# An antibody Fv against a DUF2508 family protein

The target was a DUF2508 family protein from Eubacteriales, or possibly one domain of it. Its site ran along helices and a short connecting loop, mixing exposed hydrophobic side chains with charged ones.

Target sequence: MKIKDAAPVQDSRKQQLLEDIARTKSALDRAYSNFENVIDPDLIDSSIYELQSIQMRYRFLLRQASLLEESS

Starting Fv: VH: EVQLQQSGAELVKAGASVKLSCPASGLRIAIDMMHWVKQRPEQGLEWIGRILPGRGTTKFDPKFQGKATITADTSSNTAYLQLSSLTSEDTAVYYCAREGFYYFDYWGQGTTLTVSS VL: DIQMTQSSSSFSVSLGDRVTITCKATEDIGNILAWYQQKPGSAPRLLISGAFFRATGVPSRFSGSGSGKDYTLSITSLQTEDVATYYCQQMESLPATFGGGTKLEIK

The two are predicted to dock like this:
Amino acid sequence: MKIKDAAPVQDSRKQQLLEDIARTKSALDRAYSNFENVIDPDLIDSSIYELQSIQMRYRFLLRQASLLEESS
Amino acid sequence: EVQLQQSGAELVKAGASVKLSCPASGLRIAIDMMHWVKQRPEQGLEWIGRILPGRGTTKFDPKFQGKATITADTSSNTAYLQLSSLTSEDTAVYYCAREGFYYFDYWGQGTTLTVSS
Amino acid sequence: DIQMTQSSSSFSVSLGDRVTITCKATEDIGNILAWYQQKPGSAPRLLISGAFFRATGVPSRFSGSGSGKDYTLSITSLQTEDVATYYCQQMESLPATFGGGTKLEIK
């Protein structure tokens, strides 16, 4: 019998982290699409803040992934 | 389709200035980080700096402070790189690039600058 | 500034080989690392972001690994179209910096 997804606690954390990274990249794609036609300066600035927020979450998740790799 | 269609090759005399352009289509530069990268033969890739066109804010590698100016025009969706006081060390290919998440996912085709004496 | 070192400037390789290109940072860059492929006369092309995520359209024979200061690009089953120069790049902090490049040549 082959067990493909038998995961200790550490493997589950890594899998959740990879899923969070994937969702964050999808959120970026949606944000770019939502802002495609914005021309008002305040809305452009709002769009920049939203994109930067998504980018910072992505950076955080990449660093968490790096820390898991180092501890295993 | 995203395209960064850089301006054509330039031949410019030492001591002069040049302004290179990077018109974009298929993306809005106003909300993106737009970067410039220099490449000389045998010396690889050097980051020059970036602009966030919607705010007009820039950052530069200290090596290019005073040499490079980066601007953008959001109405024409175009980023610019100006190089001043040109020397033979400025002879290179210059790329514009869009930053995704801490990487460059779209690159222009490059503009070759040749500085003559 | 964070410096990026690729220890080999070139490799002579055979079709079908597995090739490993290394990249070392002077500081921990937290997986904020990309790999690019560049063919003569062309702009660089993104292969890998976040140390290990393949970009859209990049064949599965390309993979990235590593953490901290030490990162690796692997190419399995080398193809003729893989003849190029490969660069790593960090953006953990500005200025963004690139490795010196590793050129692959088919022998």

All structures and binding outcomes described here were computed rather than measured. Binder residues carry a VH or VL prefix, and unprefixed residues belong to the target. Numbering is sequential along each chain and follows no antibody scheme.

## CDR-H3 and the neighbouring loops

The first design paired VH R98Y with VL E92L and gave a large predicted loss against the starting Fv. VH R98, at the base of CDR-H3, had rested against Y32, while VL E92 in CDR-L3 had held R59 through a salt bridge and a backbone hydrogen bond. The mutant could not be placed reliably. Losing the charge pair was a plausible cause, but neither mutation was tested alone, and both were dropped.

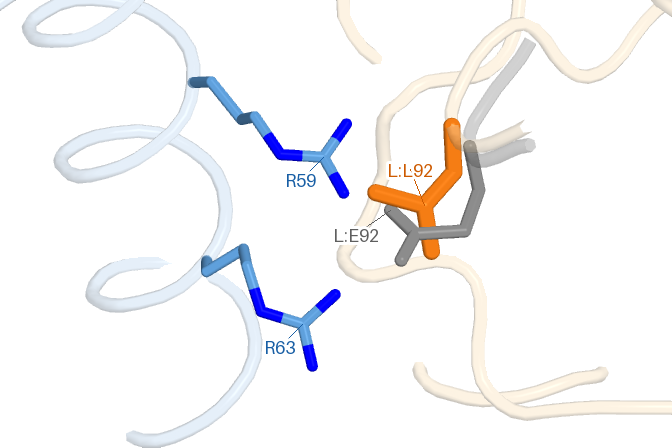
VL E92L, laid onto the earlier pose near R59 and R63, with the old side chain gray, the new one orange and target residues blue. In every panel, a dashed line is a polar contact in that particular model; some don't hold up in repeat predictions, and the text doesn't count them.

VH G100Y, in CDR-H3, outperformed the starting Fv in silico. The glycine had only grazed Q55, whereas the tyrosine lay against K25, L28 and Y32 and hydrogen-bonded to D29. Covering this stretch of helix apparently outweighed the loss of VH R98's contact with Y32 and VH Y103's hydrogen bond to K25. This became the best design so far.

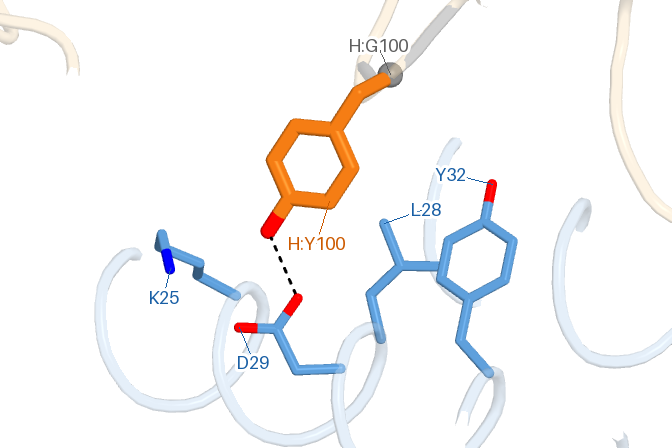
VH G100Y with target K25, L28, D29 and Y32.

With VH Y102T, the modelled interaction was essentially unchanged. This CDR-H3 tyrosine had touched Q55, Y58 and R59 and hydrogen-bonded to the Q55 backbone; threonine kept only the R59 contact. New hydrogen bonds from the backbones of VL G68 to S66 and VL M91 to R59 may have compensated. The tyrosine stayed.

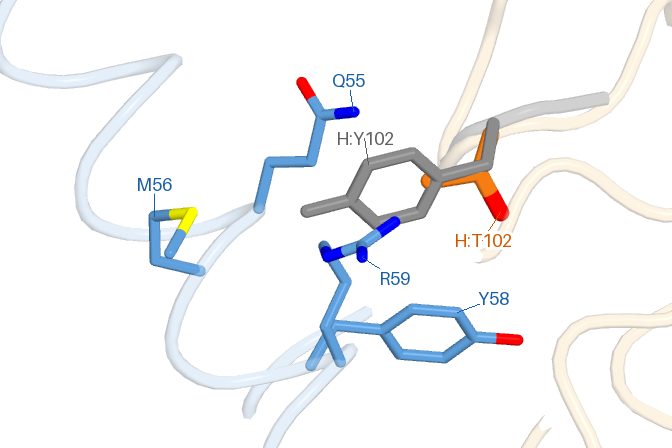
VH Y102T beside target Q55, M56, Y58 and R59.

VL G50M, in CDR-L2, underperformed the best design so far by a wide margin in silico. The glycine had sat just within reach of Y58 and L62, and no dependable pose emerged for the mutant. There was probably too little room for a long side chain, so far as the earlier pose could tell. Glycine was retained.

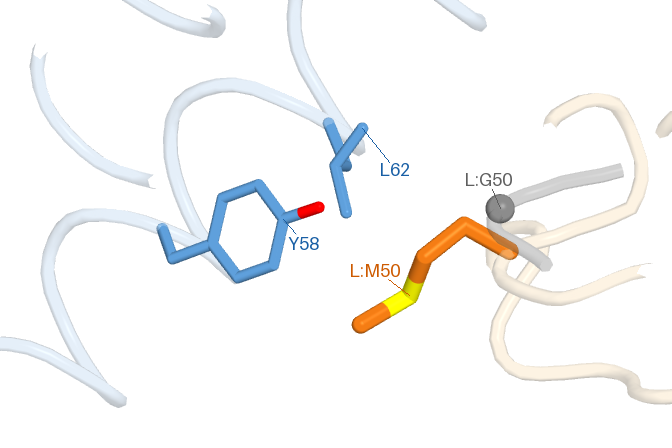
VL G50M near target Y58 and L62.

Combining VH D32N with VH F101L brought a predicted gain. In CDR-H1, the aspartate's hydrogen bond to Y32 gave way to a glancing contact from asparagine. In CDR-H3, leucine kept the phenylalanine's contacts with K25, L28, Q55 and Y58 but no longer reached T24. Removing a charge from the interface or easing a crowded fit could have helped, though the contacts settled neither idea. Both mutations were carried forward.

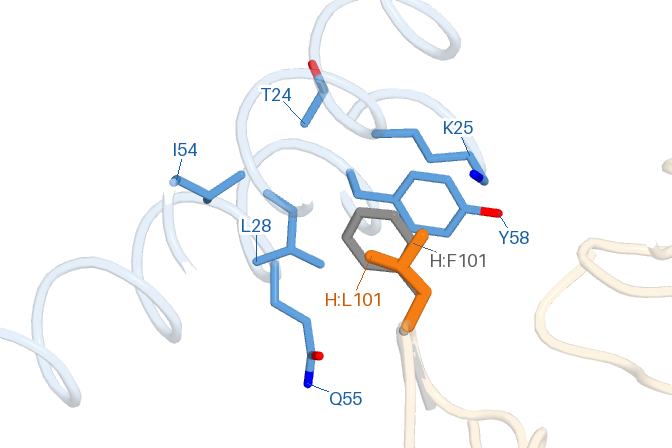
VH F101L among target T24, K25, L28, I54, Q55 and Y58.

VH Y102R weakened the modelled interaction and was not kept. Arginine gave up the tyrosine's contacts with Q55 and Y58 and put a positive charge beside R59, while VH E99 lost its hydrogen bond to Q55. Since threonine had been tolerated here, charge repulsion was a likelier explanation than loss of the ring.

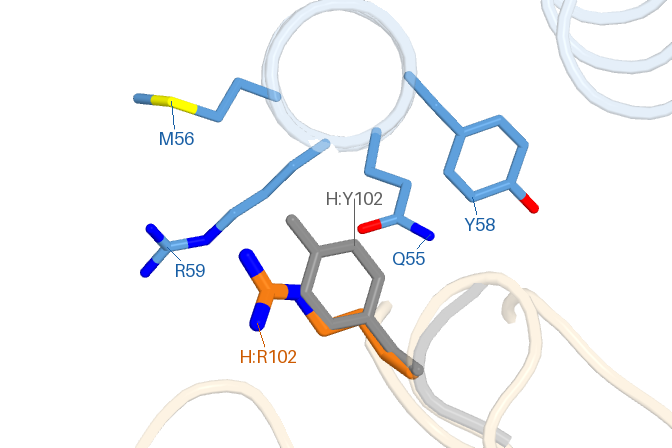
VH Y102R with target Q55, M56, Y58 and R59.

## CDR-L2 and the VH loops

The design carrying VL F53L outperformed the best design so far in silico and replaced it. The CDR-L2 phenylalanine had leaned on L18 and I21, while leucine only brushed I21, Y58 and L62. Its neighbour VL F52, however, gained contacts with L18 and A65, suggesting that the replacement let the loop settle differently.

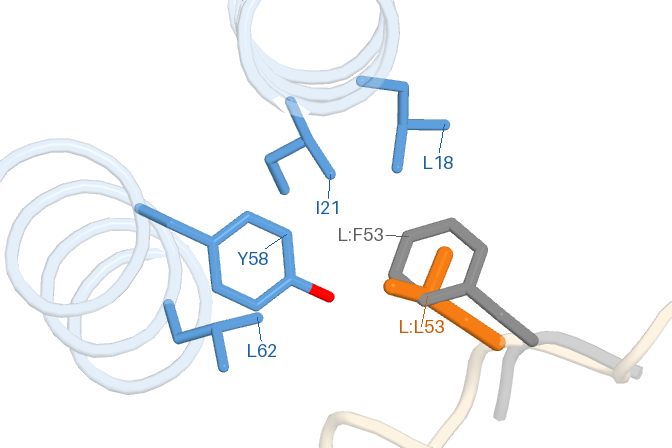
VL F53L near target L18, I21, Y58 and L62.

When VH M33Y, VH R55F and VH Y103A were introduced together, the modelled interaction got stronger. VH Y33 in CDR-H1 hydrogen-bonded to Q52, where methionine had made no lasting contact. VH F55 in CDR-H2 gave up the arginine's salt bridge to D45 but lay against D45, I48 and Y49, a largely hydrophobic patch suited to a ring. VH A103 in CDR-H3 lost the tyrosine's faint contact with K25. No single mutation could be credited, and all three were kept.

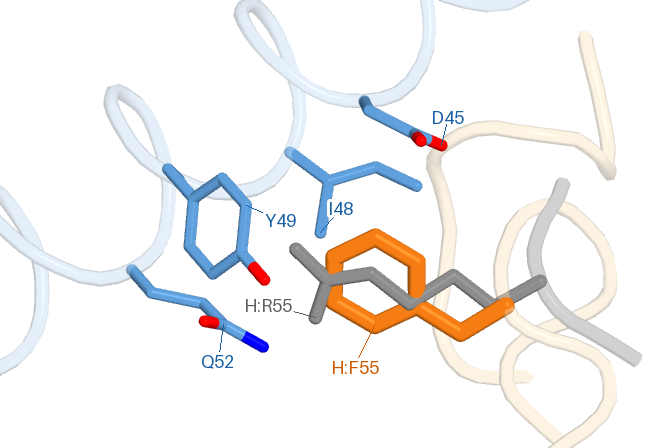
VH R55F with target D45, I48, Y49 and Q52.

VH Y100S with VL L53P produced a predicted loss. Serine hydrogen-bonded to Y32 but lacked the tyrosine's reach to L28 and D29. Proline only skimmed K25 and Y58, whereas the leucine had by then settled against Y58. Either reduced helix coverage or a constrained CDR-L2 backbone could have been responsible, and the pair was discarded.

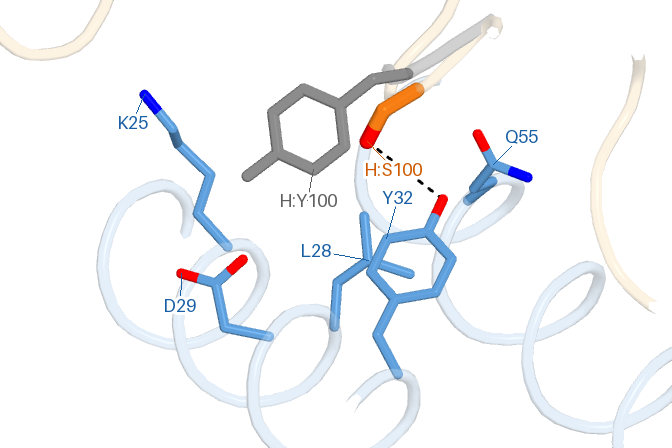
VH Y100S beside target K25, L28, D29, Y32 and Q55.

VH A30Y, in CDR-H1, made no appreciable difference to predicted binding. Alanine had lightly touched I48, and tyrosine rested on I44 instead. The added contact brought no evident benefit, and alanine remained.

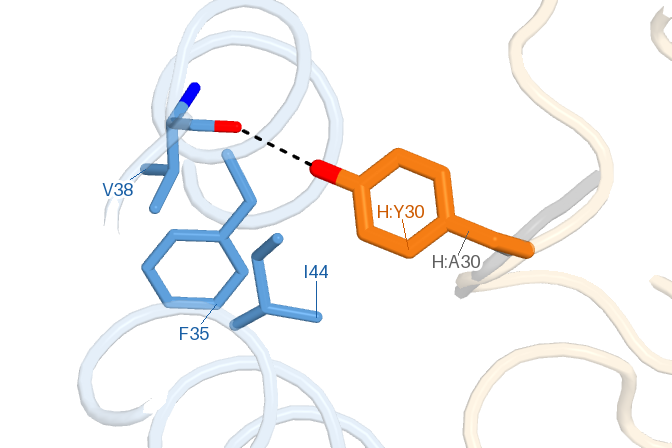
VH A30Y near target F35, V38 and I44.

VL L53R performed on a par with the best design so far in silico. Arginine preserved the contact with Y58 and added I21, its aliphatic stem perhaps standing in for leucine. The mutation was not adopted.

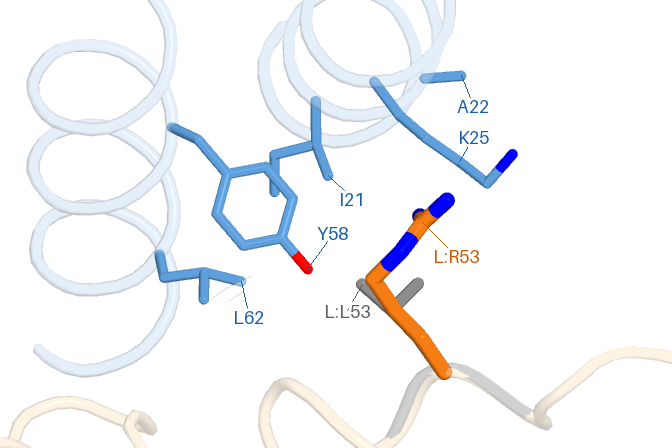
VL L53R with target I21, A22, K25, Y58 and L62.

## The interface rim and the CDR-H3 core

Pairing VH R98N with VL G30N gave neither a predicted gain nor a loss. VH R98 was by now only grazing Y32, and asparagine there made no stable contact. In CDR-L1, the new asparagine met R63, where glycine had loosely approached L62, R63 and S66. Both positions seemed peripheral in this background, and neither mutation was retained.

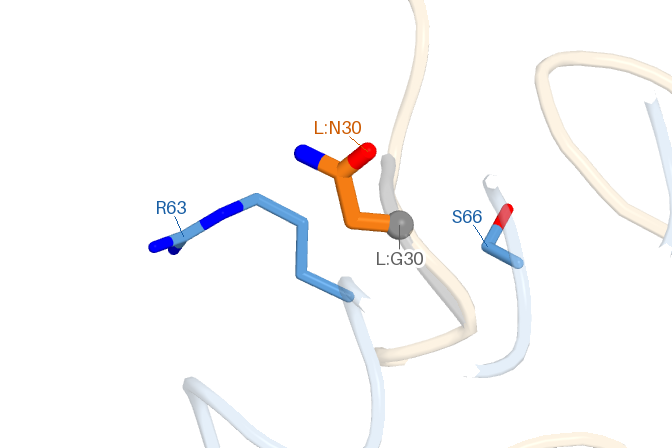
VL G30N beside target R63 and S66.

A design with VH G26N, VH L101I and VL E92D left the modelled interaction about as strong as before. VH N26, like the glycine, scarcely reached E36. Isoleucine kept K25 and Y58 but lost L28, while aspartate preserved the bonds to R59 and added a salt bridge to R63. These changes may have been individually minor or may have offset one another. None was carried forward.

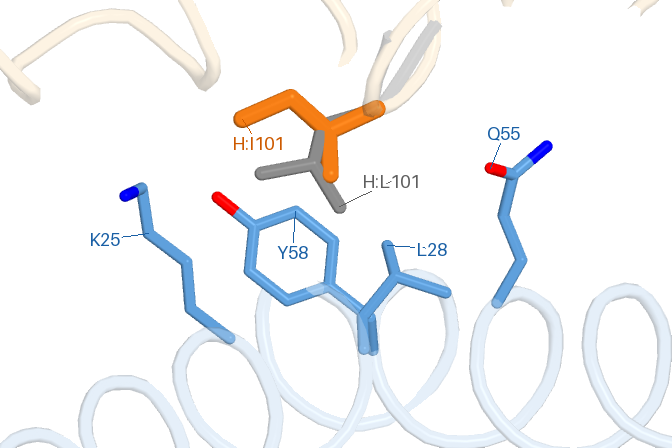
VH L101I among target K25, L28, Q55 and Y58.

VH Y102F roughly matched the best design so far in silico and did not replace it. Phenylalanine lost the hydrogen bond to the Q55 backbone, still covered Q55, Y58 and R59, and also reached M56. As the threonine design had suggested, that hydrogen bond appeared dispensable.

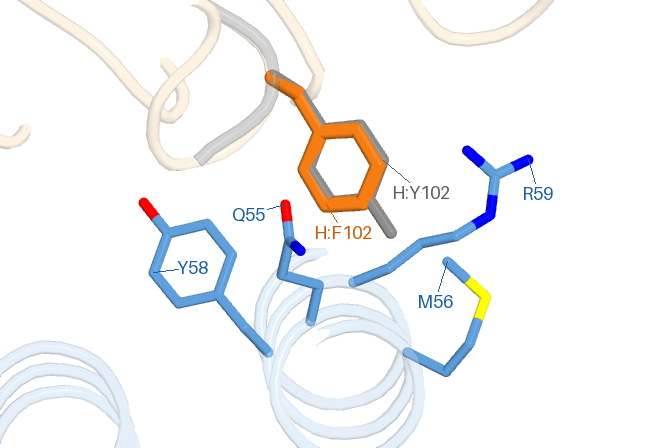
VH Y102F against target Q55, M56, Y58 and R59.

After VL D28V, in CDR-L1, predicted binding held level. The aspartate had sat near the similarly charged E70, and valine made no persistent target contact. Nearby, VL S67 shifted from S66 to E69. Any repulsion at this edge was probably weak, perhaps screened by solvent, and the aspartate stayed.

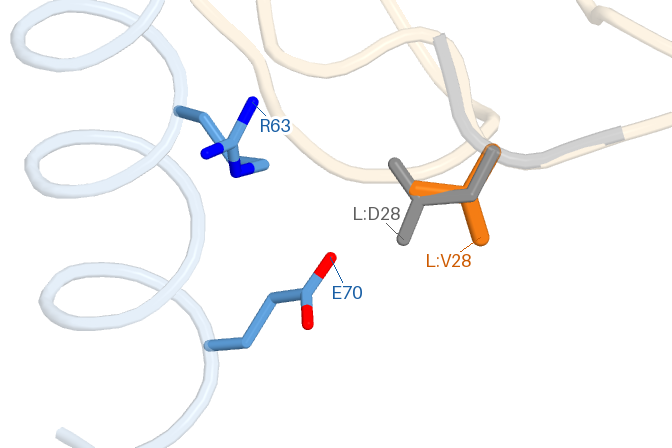
VL D28V near target R63 and E70.

VH R28Y, in CDR-H1, had little effect on the modelled interaction. Arginine had hydrogen-bonded to the backbones of E36 and V38, where the target helix ran into the loop. Tyrosine kept the bond to V38 and lay against both residues, apparently an even exchange. Arginine was retained.

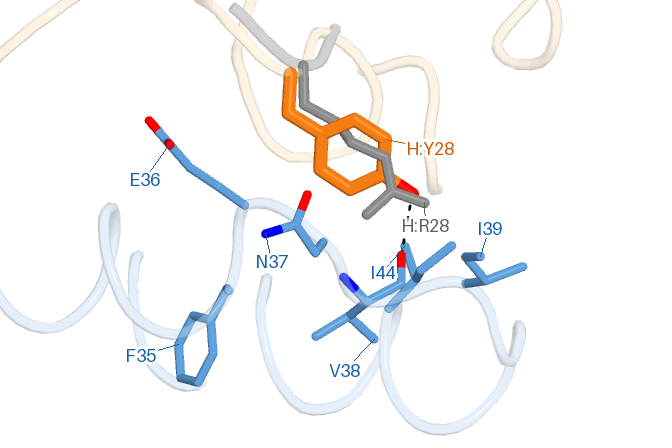
VH R28Y with target F35, E36, N37, V38, I39 and I44.

## The whole interface

The best design overall carried VH D32N, VH M33Y, VH R55F, VH G100Y, VH F101L, VH Y103A and VL F53L. It showed a large predicted gain over the starting Fv, and its interface was modelled with confidence.

Its sequence: VH: EVQLQQSGAELVKAGASVKLSCPASGLRIAINYMHWVKQRPEQGLEWIGRILPGFGTTKFDPKFQGKATITADTSSNTAYLQLSSLTSEDTAVYYCAREYLYAFDYWGQGTTLTVSS VL: DIQMTQSSSSFSVSLGDRVTITCKATEDIGNILAWYQQKPGSAPRLLISGAFLRATGVPSRFSGSGSGKDYTLSITSLQTEDVATYYCQQMESLPATFGGGTKLEIK

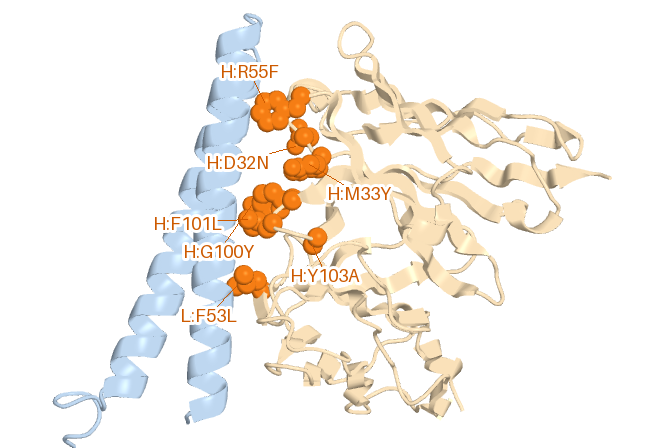
The whole final complex, with the target pale blue, the binder pale orange and side chains that differ from the start as orange spheres.

The predictions favored a CDR-H3 that covered the helical face from K25 to Y32 and from Q55 to R59. The clearest evidence supported tyrosine at VH 100, combining nonpolar contact with a hydrogen bond to D29. Beside it, VH 101 accommodated leucine or isoleucine, and VH 102 accepted uncharged tyrosine, phenylalanine or threonine.

On one flank, VH I31, VH L52 and VH F55 covered the hydrophobic surface around I48, while VH N32 and VH Y33 hydrogen-bonded to Y32 and Q52 in the final model. None of these was tested in isolation. Either arginine or tyrosine at VH 28 could engage the target loop's backbone. On the other flank, the favored designs had VL I32 and VL F52 against L62, leucine or arginine rather than phenylalanine at VL 53, and an acidic residue at VL 92 facing R59.

The predictions argued against a positive charge at VH 102 and a side chain as bulky as methionine at VL 50. They also disfavored VH R98Y with VL E92L, and VH Y100S with VL L53P, although blame within each pair remained unresolved. Adding contacts or removing a like charge at the rim offered no clear predicted gain.